The target is a bacterial phosphoribosyl-AMP cyclohydrolase, an enzyme of histidine biosynthesis.

Target sequence: MENIKINNLKYDSNGLIPTVVQERETKEILMVAYSNKESLEMTIKNKFGYFWSRSKNKLWKKGETSGNLLKLFNIYTDCDNDTLIFEVELQGSAACHTGSRSCFFKKIEE

The starting design is a 76-residue helical minibinder: GLSRFFKRFIILLLYFADFDDEDEELAREAARALQTLMNASESEFRPEFRRFAERMRRNFRDDDFEEFFREFMRES

Computed backbone of the complex, before any changes:
């Protein structure tokens, strides 16, 4: 994880790199977004998923308001260095990916 | 390693969705679409992807998207 060389990644002409977020235990794909150098540096430093919003032209932290943060475990890139995978653990009430109501019903039965 | 086809599909999804810190439903919908298409067999994935891509093309009138879409469909 800490051995990723950010400057060796192949960003597109807008300084962006496609990023896939995958839950570490289930391997479920949680989201796709763009990263740029700034958001990737924040993700590595803080160990939570940060991304870049093209429409708002700003950095954003996933789950900052909702509490459904993406706790970072590893970052991978492909052999072409032009796509990222964030391996994360989803925090908060959305951890089951179907909404909090479904998760709560499942836990009660256990 | 991600296949070139899979990486192009991610870019297609990102063309339609620009997420911010409060747009979690759209992000979840995009992730579910990607997961569903990845779980299909290769023979099932290509037709499903073509239908999805055509649906998205009809909903947009961006010249850059039309050029991207034409190149994308030539490869599939």
């Amino acid at each position: 994880m800490e051995n990723i060389k950010i400057n060796n990644l192949k960003y597109d002409s807008n300084g962006l790199i496609p990023t896939v977020v995958q839950e570490r235990e289930t391997k479920e794909i949680l989201m796709v977004a763009y990263s740029n150098k700034e958001s990737l540096e924040m993700t590595i430093k803080n160990k939570f998923g940060y991304f870049w919003s093209r429409s708002k032209n700003k950095l954003w932290k996933k789950g900052e308001t909702s509490g459904n943060l993406l706790k970072l475990f590893n970052i991978y890139t492909d052999c072409d260095n032009d796509t990222l995978i964030f391996e994360v653990e989803l925090q908060g009430s959305a951890a089951c990916h179907t909404g909090s109501r479904s998760c709560f019903f499942k836990k009660i039965e256990e | 390693g991600l296949s070139r086809f899979f990486k192009r599909f991610i870019i297609l999804l990102l063309y339609f969705a620009d997420f911010d810190d409060e747009d979690e439903e759209l992000a979840r919908e995009a992730a579910r679409a990607l997961q569903t298409l990845m779980n299909a067999s290769e023979s099932e994935f290509r037709p499903e992807f073509r239908r999805f891509a055509e649906r998205m093309r009809r909903n947009f009138r961006d010249d850059d998207f039309e050029e991207f879409f034409r190149e994308f469909m030539r490869e599939s």

The target's site has a nonpolar patch around Pro18, Val20, Ile29 and Val32, a polar stretch from Ser53 to Lys56, and an acidic loop bearing Asp78, Asp80 and Asp82. The binder meets it mainly with its first two helices. All structures and outcomes here are computed, and none has been checked by experiment.

Each variant applies its changes to the working design, the best binder so far, and is compared with it.

## Variant 1

Problem: What do L2W/L13F/D18E do to the starting design?

Solution: Predicted binding is weaker, and no reliable pose emerges. Binder Asp18 had hydrogen-bonded to target Ser53, Ser55 and the Arg54 and Ser55 backbone. Glutamate keeps the charge but may overreach, though the larger rings at positions 2 and 13 could also be responsible.

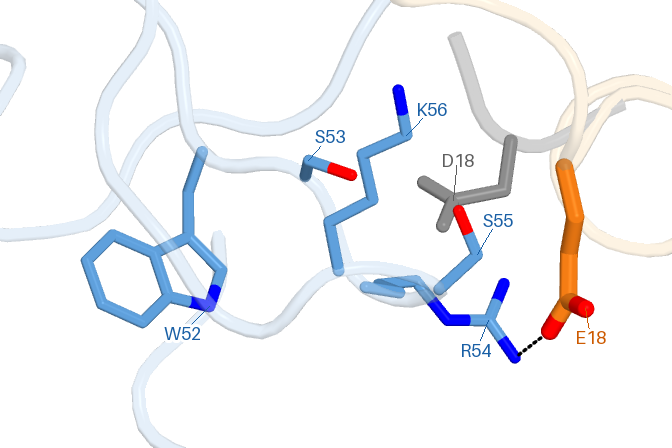
D18E beside target Trp52 to Lys56, with the old side chain gray, the new one orange and target residues blue. Each close-up shows one of several predicted models, with close polar atoms joined by dashes; only those that persist from model to model count as bonds in the text.

## Variant 2

Problem: How does I10M/E22N/L37A/M38L fare?

Solution: It is a better predicted binder and becomes the working design. In the first helix, flexible Met10 trades isoleucine's contact with target Val20 for Pro18, Val32 and Thr83. Binder Phe6 now meets target Val20 and Ile29, and binder Asp21 pairs with target Lys62. These gains may outweigh a lost hydrogen bond at position 22 and looser packing at 38.

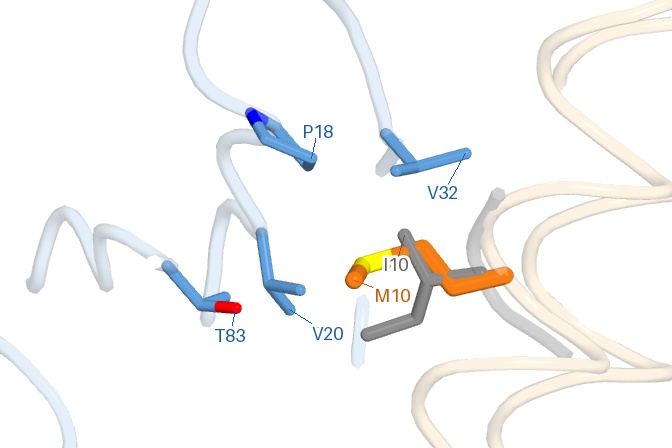
I10M among target Pro18, Val20, Val32 and Thr83.

## Variant 3

Problem: What happens with A31M/R32K/L38N?

Solution: Predicted binding is much weaker, and the binder's placement becomes uncertain. Ala31, in its second helix, lay against target Ile29 and Leu30, where methionine may not fit. Asn38 also puts a polar group near target Ile29, while binder Arg32 had no regular partner.

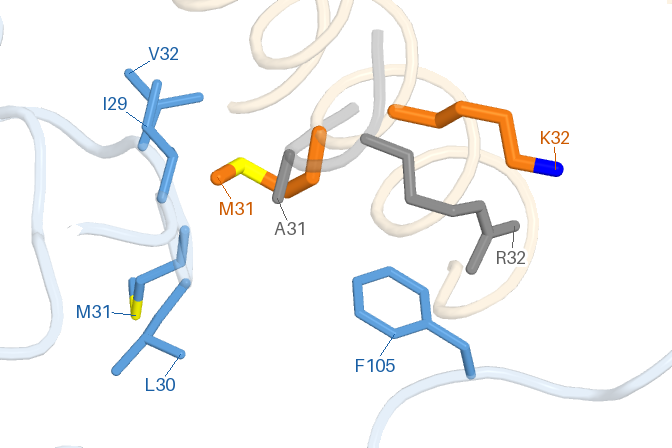
A31M/R32K laid onto the earlier pose, near target Ile29 to Val32 and Phe105.

## Variant 4

Problem: Where does L14A/D21N/Q35N lead?

Solution: This set is predicted to be severely damaging, with no dependable pose. Binder Leu14 had covered target Pro18, Val32, Ala33 and Tyr34, binder Asp21 paired with target Lys62, and binder Gln35 hydrogen-bonded to the target's Ile29 backbone. This variant alone cannot say which change matters.

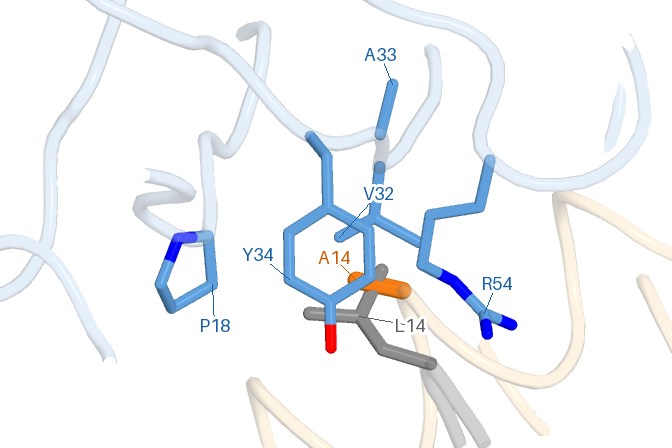
L14A beside target Pro18, Val32, Ala33, Tyr34 and Arg54.

## Variant 5

Problem: What is the effect of M10Q/D21N/N22W?

Solution: The variant is predicted to bind far more weakly, and its position is unresolved. Glutamine puts an amide where binder Met10 met target Pro18, Val32 and Thr83. In the binder's loop, Asn21 again removes the charge facing target Lys62, and Trp22 adds bulk near target Lys56.

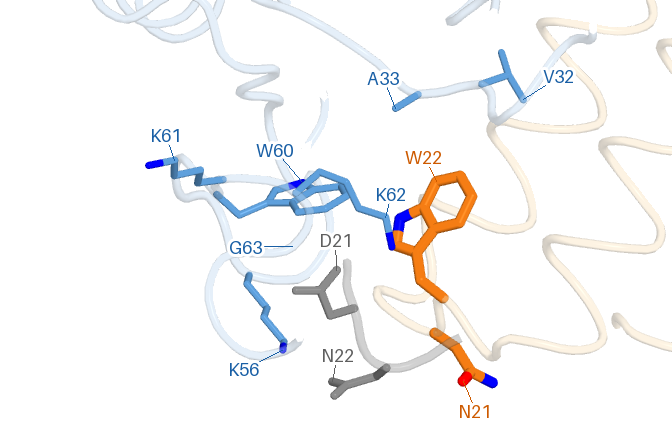
D21N/N22W laid onto the earlier pose, near target Lys56, Trp60 and Lys62.

## Variant 6

Problem: How does the binder respond to Y15I/E24K/Q35V?

Solution: Predicted binding is sharply reduced, leaving no trustworthy pose. Binder Glu24 had a salt bridge with target Lys62, which a lysine would be expected to repel. Valine also lacks the amide of binder Gln35, which hydrogen-bonded to the target's Ile29 backbone. Binder Tyr15 only grazed target Arg54.

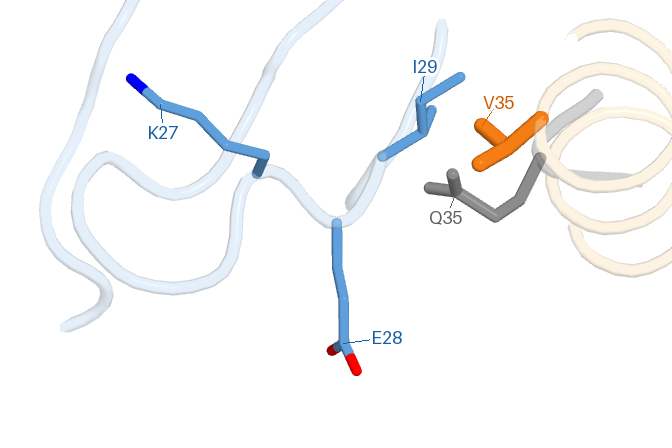
Q35V laid onto the earlier pose, beside target Lys27, Glu28 and Ile29.

## Variant 7

Problem: What comes of F6I/D21Y/R28L?

Solution: This is a much poorer predicted binder that cannot be placed reliably. It loses the Phe6 ring that rested against target Val20 and Ile29, and the Asp21 charge that paired with target Lys62. Either could matter, whereas binder Arg28 made no consistent contact.

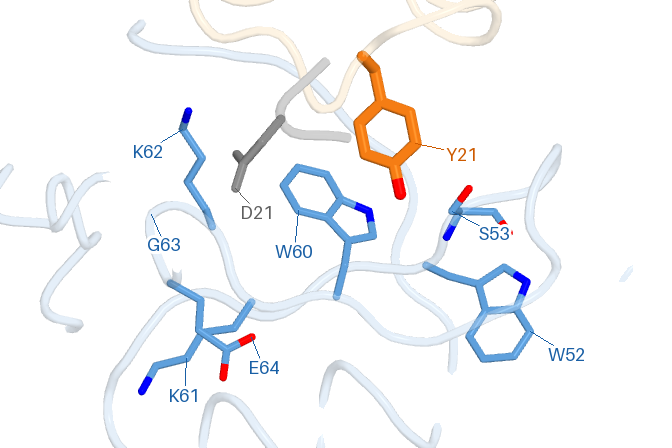
D21Y laid onto the earlier pose, near target Trp52, Ser53 and Trp60 to Glu64.

## Variant 8

Problem: What do E25A/A27Q/F69Y bring?

Solution: Predicted binding is improved, and all three join the working design. Early in the second helix, Gln27 reaches farther than alanine and hydrogen-bonds to target Lys62. Binder Asp21 also settles against target Trp60 and Lys62. Positions 25 and 69 stay out of contact, though they could help indirectly.

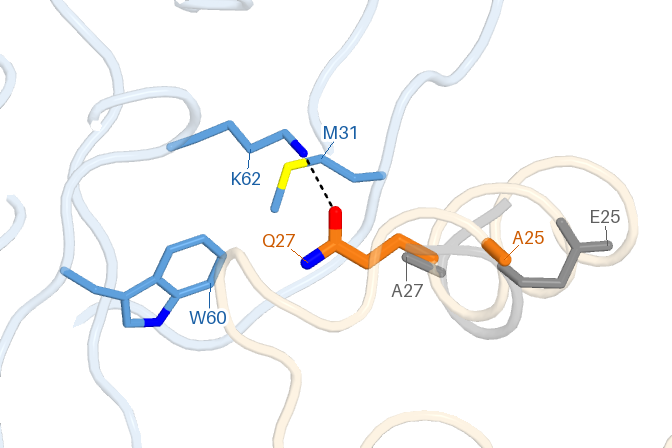
A27Q/E25A near target Met31, Trp60 and Lys62.

## Variant 9

Problem: How does D18W/F19M/D21Q compare?

Solution: Predicted binding is far weaker, with no clear pose. Tryptophan cannot reproduce binder Asp18's hydrogen bonds around target Ser53 to Ser55 or its salt bridge to Arg54. The variant also gives up the Phe19 ring against target Val32 and the Asp21 charge facing target Lys62.

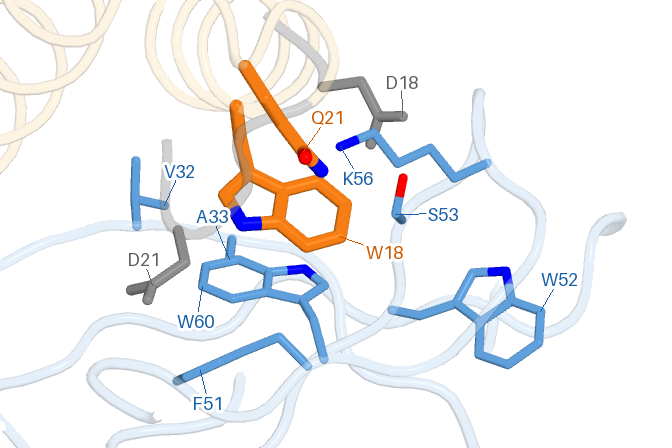
D18W/D21Q laid onto the earlier pose, near target Val32, Trp52, Ser53, Lys56 and Trp60.

## Variant 10

Problem: What follows from D20N/Q27M/Q35N/F45M?

Solution: Predicted binding is essentially unchanged, so the working design stays. Binder Asn20 loses aspartate's salt bridge to target Lys56. Met27 exchanges the hydrogen bond to target Lys62 for nonpolar contact with Met31 and Trp60, which may compensate. Binder Asn35 still hydrogen-bonds to the target's Ile29 backbone, and position 45 remains outside the interface.

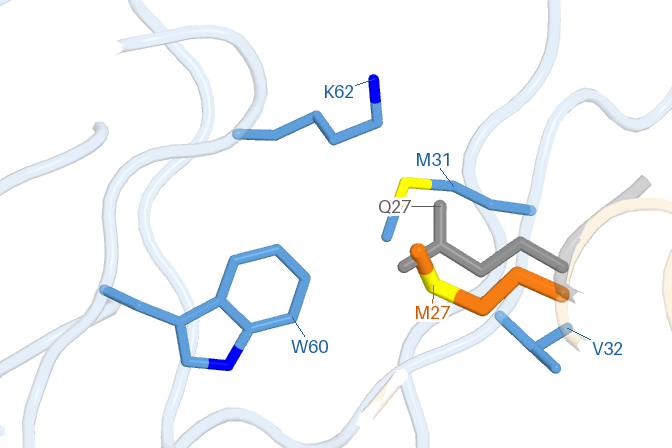
Q27M near target Met31, Val32, Trp60 and Lys62.

## Variant 11

Problem: What do F19A/D20P/E24K do?

Solution: Together they are predicted to be damaging. Binder Ala19 loses phenylalanine's contact with target Val32 and only brushes Ser55 and Trp60. Binder Pro20 still touches target Trp60, but the salt bridges from positions 20 and 24 to target Lys56 and Lys62 disappear. Less packing and poorer charge matching plausibly both contribute.

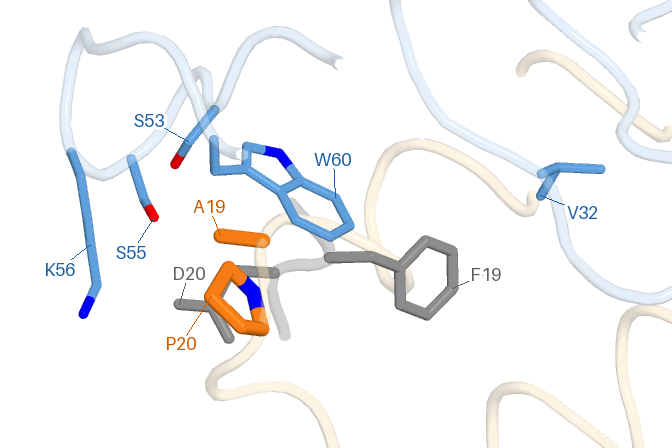
D20P/F19A near target Val32, Ser53, Ser55, Lys56 and Trp60.

## Variant 12

Problem: How does L2N/D18N/D20E perform?

Solution: It is predicted to bind more weakly. Binder Asn18 resembles aspartate in shape, yet loses the salt bridge to target Arg54 and the side-chain hydrogen bonds, suggesting that charge matters here. Binder Asn2 also leaves target Asp78 and Thr83, and binder Glu20, although still acidic, no longer engages target Lys56.

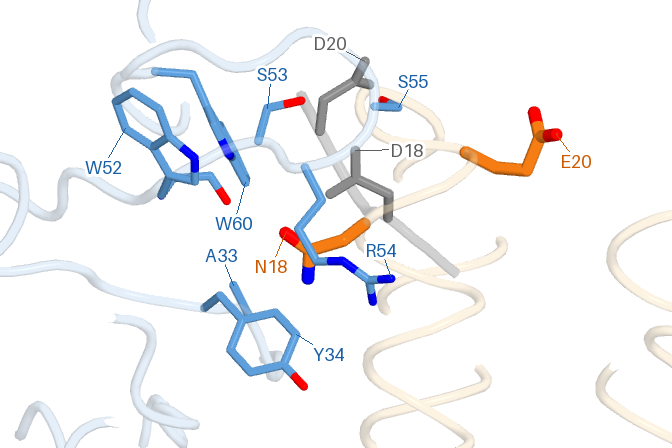
D18N/D20E near target Trp52 to Ser55 and Trp60.

## Variant 13

Problem: What results from D18S/N22I/Q27E?

Solution: Predicted binding is greatly reduced. Binder Ser18, short and neutral, holds target Ser55 only through a backbone hydrogen bond. Binder Glu27 loses glutamine's bond to target Lys62 despite its complementary charge, and Ile22 finds no partner. Binder Phe19 and Asp20 also slip from target Val32 and Lys56, suggesting that this whole stretch loosens.

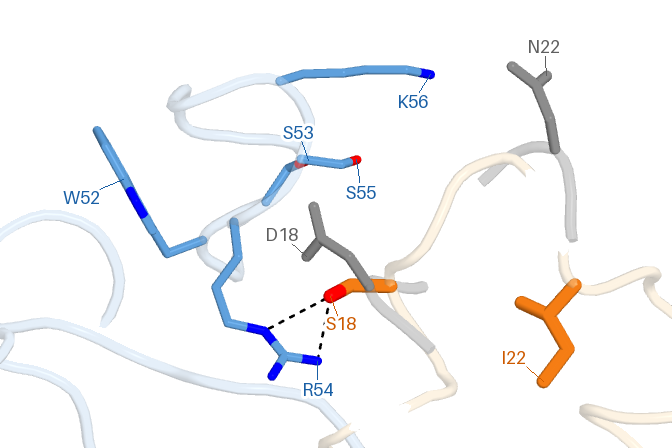
D18S/N22I beside target Trp52 to Lys56.

## Variant 14

Problem: What is the outcome of M10I/L14A/Q35N?

Solution: Predicted binding is stronger, making this the working design. Binder Ile10 contacts target Val20 and Thr83, Ala14 keeps only target Tyr34, and Asn35 preserves the bond to the target's Ile29 backbone. Binder Tyr15 and Phe19 now lie against target Arg54 and Ser55, while binder Phe6 leaves the nonpolar patch.

The smaller Ala14 may let the helix settle differently, but the contacts do not clearly explain the gain. L14A and Q35N also appeared in variant 4, which casts suspicion on D21N there, although the surrounding sequence differed.

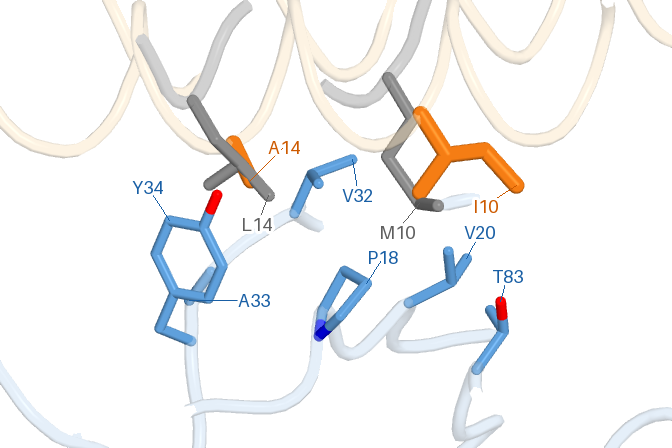
L14A/M10I near target Pro18, Val20, Val32, Ala33, Tyr34 and Thr83.

## Variant 15

Problem: What happens under F19H/L34V/N35S?

Solution: The result is a far poorer predicted binder with no settled pose. In the second helix, valine may fall short of target Val20 and Ile29, which Leu34 touched, and serine may miss the backbone that Asn35 reached. Histidine also makes the binder's ring beside target Ser55 more polar.

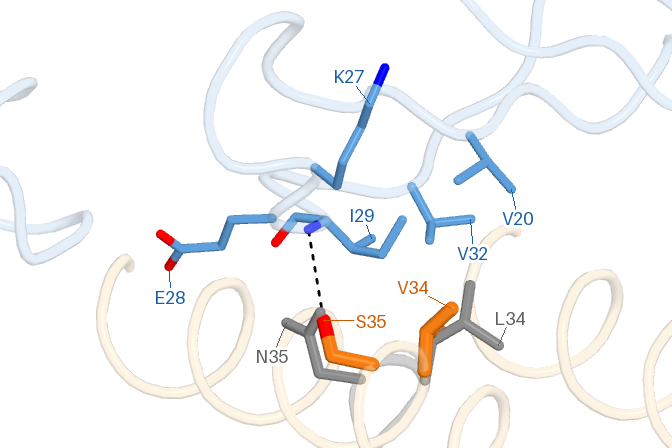
L34V/N35S near target Val20, Lys27, Glu28, Ile29 and Val32.

## Variant 16

Problem: How does K7R/D18F/E24L turn out?

Solution: These changes are predicted to be highly damaging, and no convincing pose remains. Nonpolar Phe18 and Leu24 cannot replace the salt bridges to target Arg54 and Lys62. Arginine keeps the charge of binder Lys7, which paired with target Asp78, Asp80 and Asp82, but alters its shape.

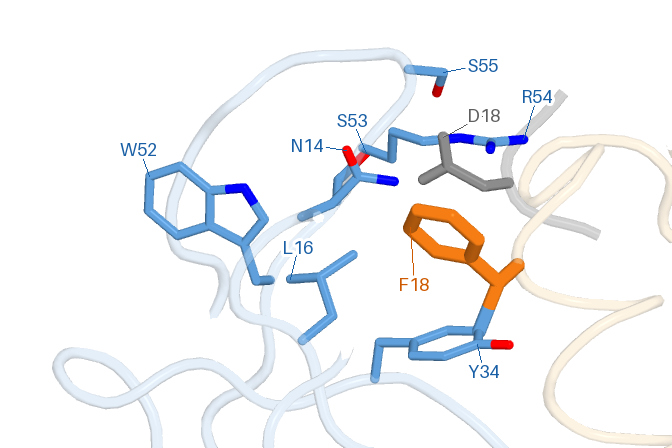
D18F near target Asn14, Leu16, Tyr34 and Trp52 to Ser55.

## Variant 17

Problem: What do L2K/K7R/E24Q produce?

Solution: Predicted binding is much weaker. Binder Arg7 engages target Asp82 and Thr83 but loses Asp78 and Asp80, so lysine's compact tip may suit this loop better. Binder Lys2 finds no partner, and neutral Gln24 only skims target Lys62. Farther along, binder Asp62 and Asp64 lose contacts with target Arg54 and Asn14, respectively.

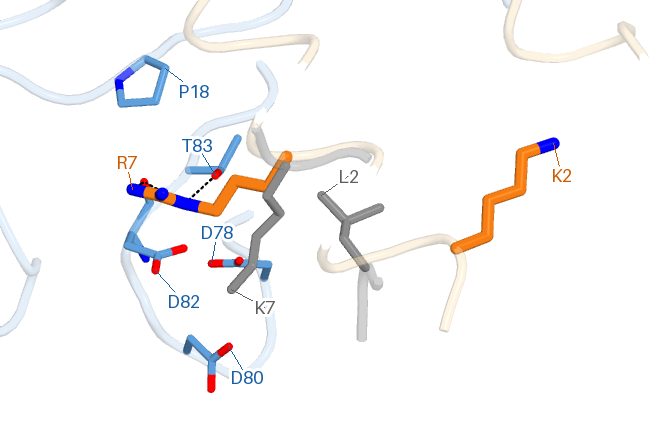
K7R/L2K near target Pro18, Asp78, Asp80, Asp82 and Thr83.

## What this target wants

The best design overall is variant 14: GLSRFFKRFIILLAYFADFDDNDEALQREAARALNTALNASESEFRPEFRRFAERMRRNFRDDDFEEFYREFMRES

It carries L14A/E22N/E25A/A27Q/Q35N/L37A/M38L/F69Y, with position 10 back at isoleucine. Its predicted binding is far stronger than the starting design's, and its interface is modelled with confidence.

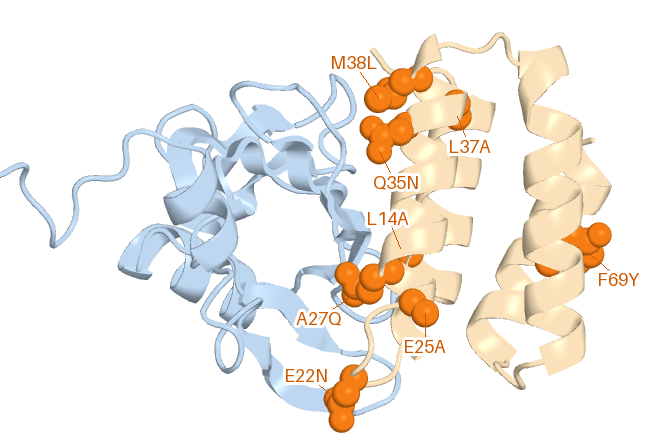
The final complex, with the target pale blue, the binder pale orange and side chains that differ from the start as orange spheres.

Because changes always came in groups, preferences at single positions are inferences. The predictions favor well-placed charges on the binder: Lys7 against the target's acidic loop, Asp18 at target Arg54 and Ser55, and Glu24 facing target Lys62. Binder Asp62 and Asp64 add salt bridges to target Arg54. Asp21 also looks worth keeping, since every variant replacing it fares badly, although it is not among the final contacts.

Around target Val20 and Ile29, the predictions favor nonpolar side chains, supplied by binder Ile10, Leu34 and Leu38, with an amide at position 35 for the target's Ile29 backbone. Binder Tyr15 and Phe19 provide rings against target Arg54 and Ser55. Alanine is enough at binder position 14, and glutamine or methionine can lie beside target Met31 from position 27.

The predictions argue against replacing binder Asp18, even with glutamate or asparagine, and against removing the acids at 21 and 24. Arginine at 7, loss of Phe19, bulk at 31, and shorter side chains than Leu34 and Asn35 likewise appear only in poorer predicted binders.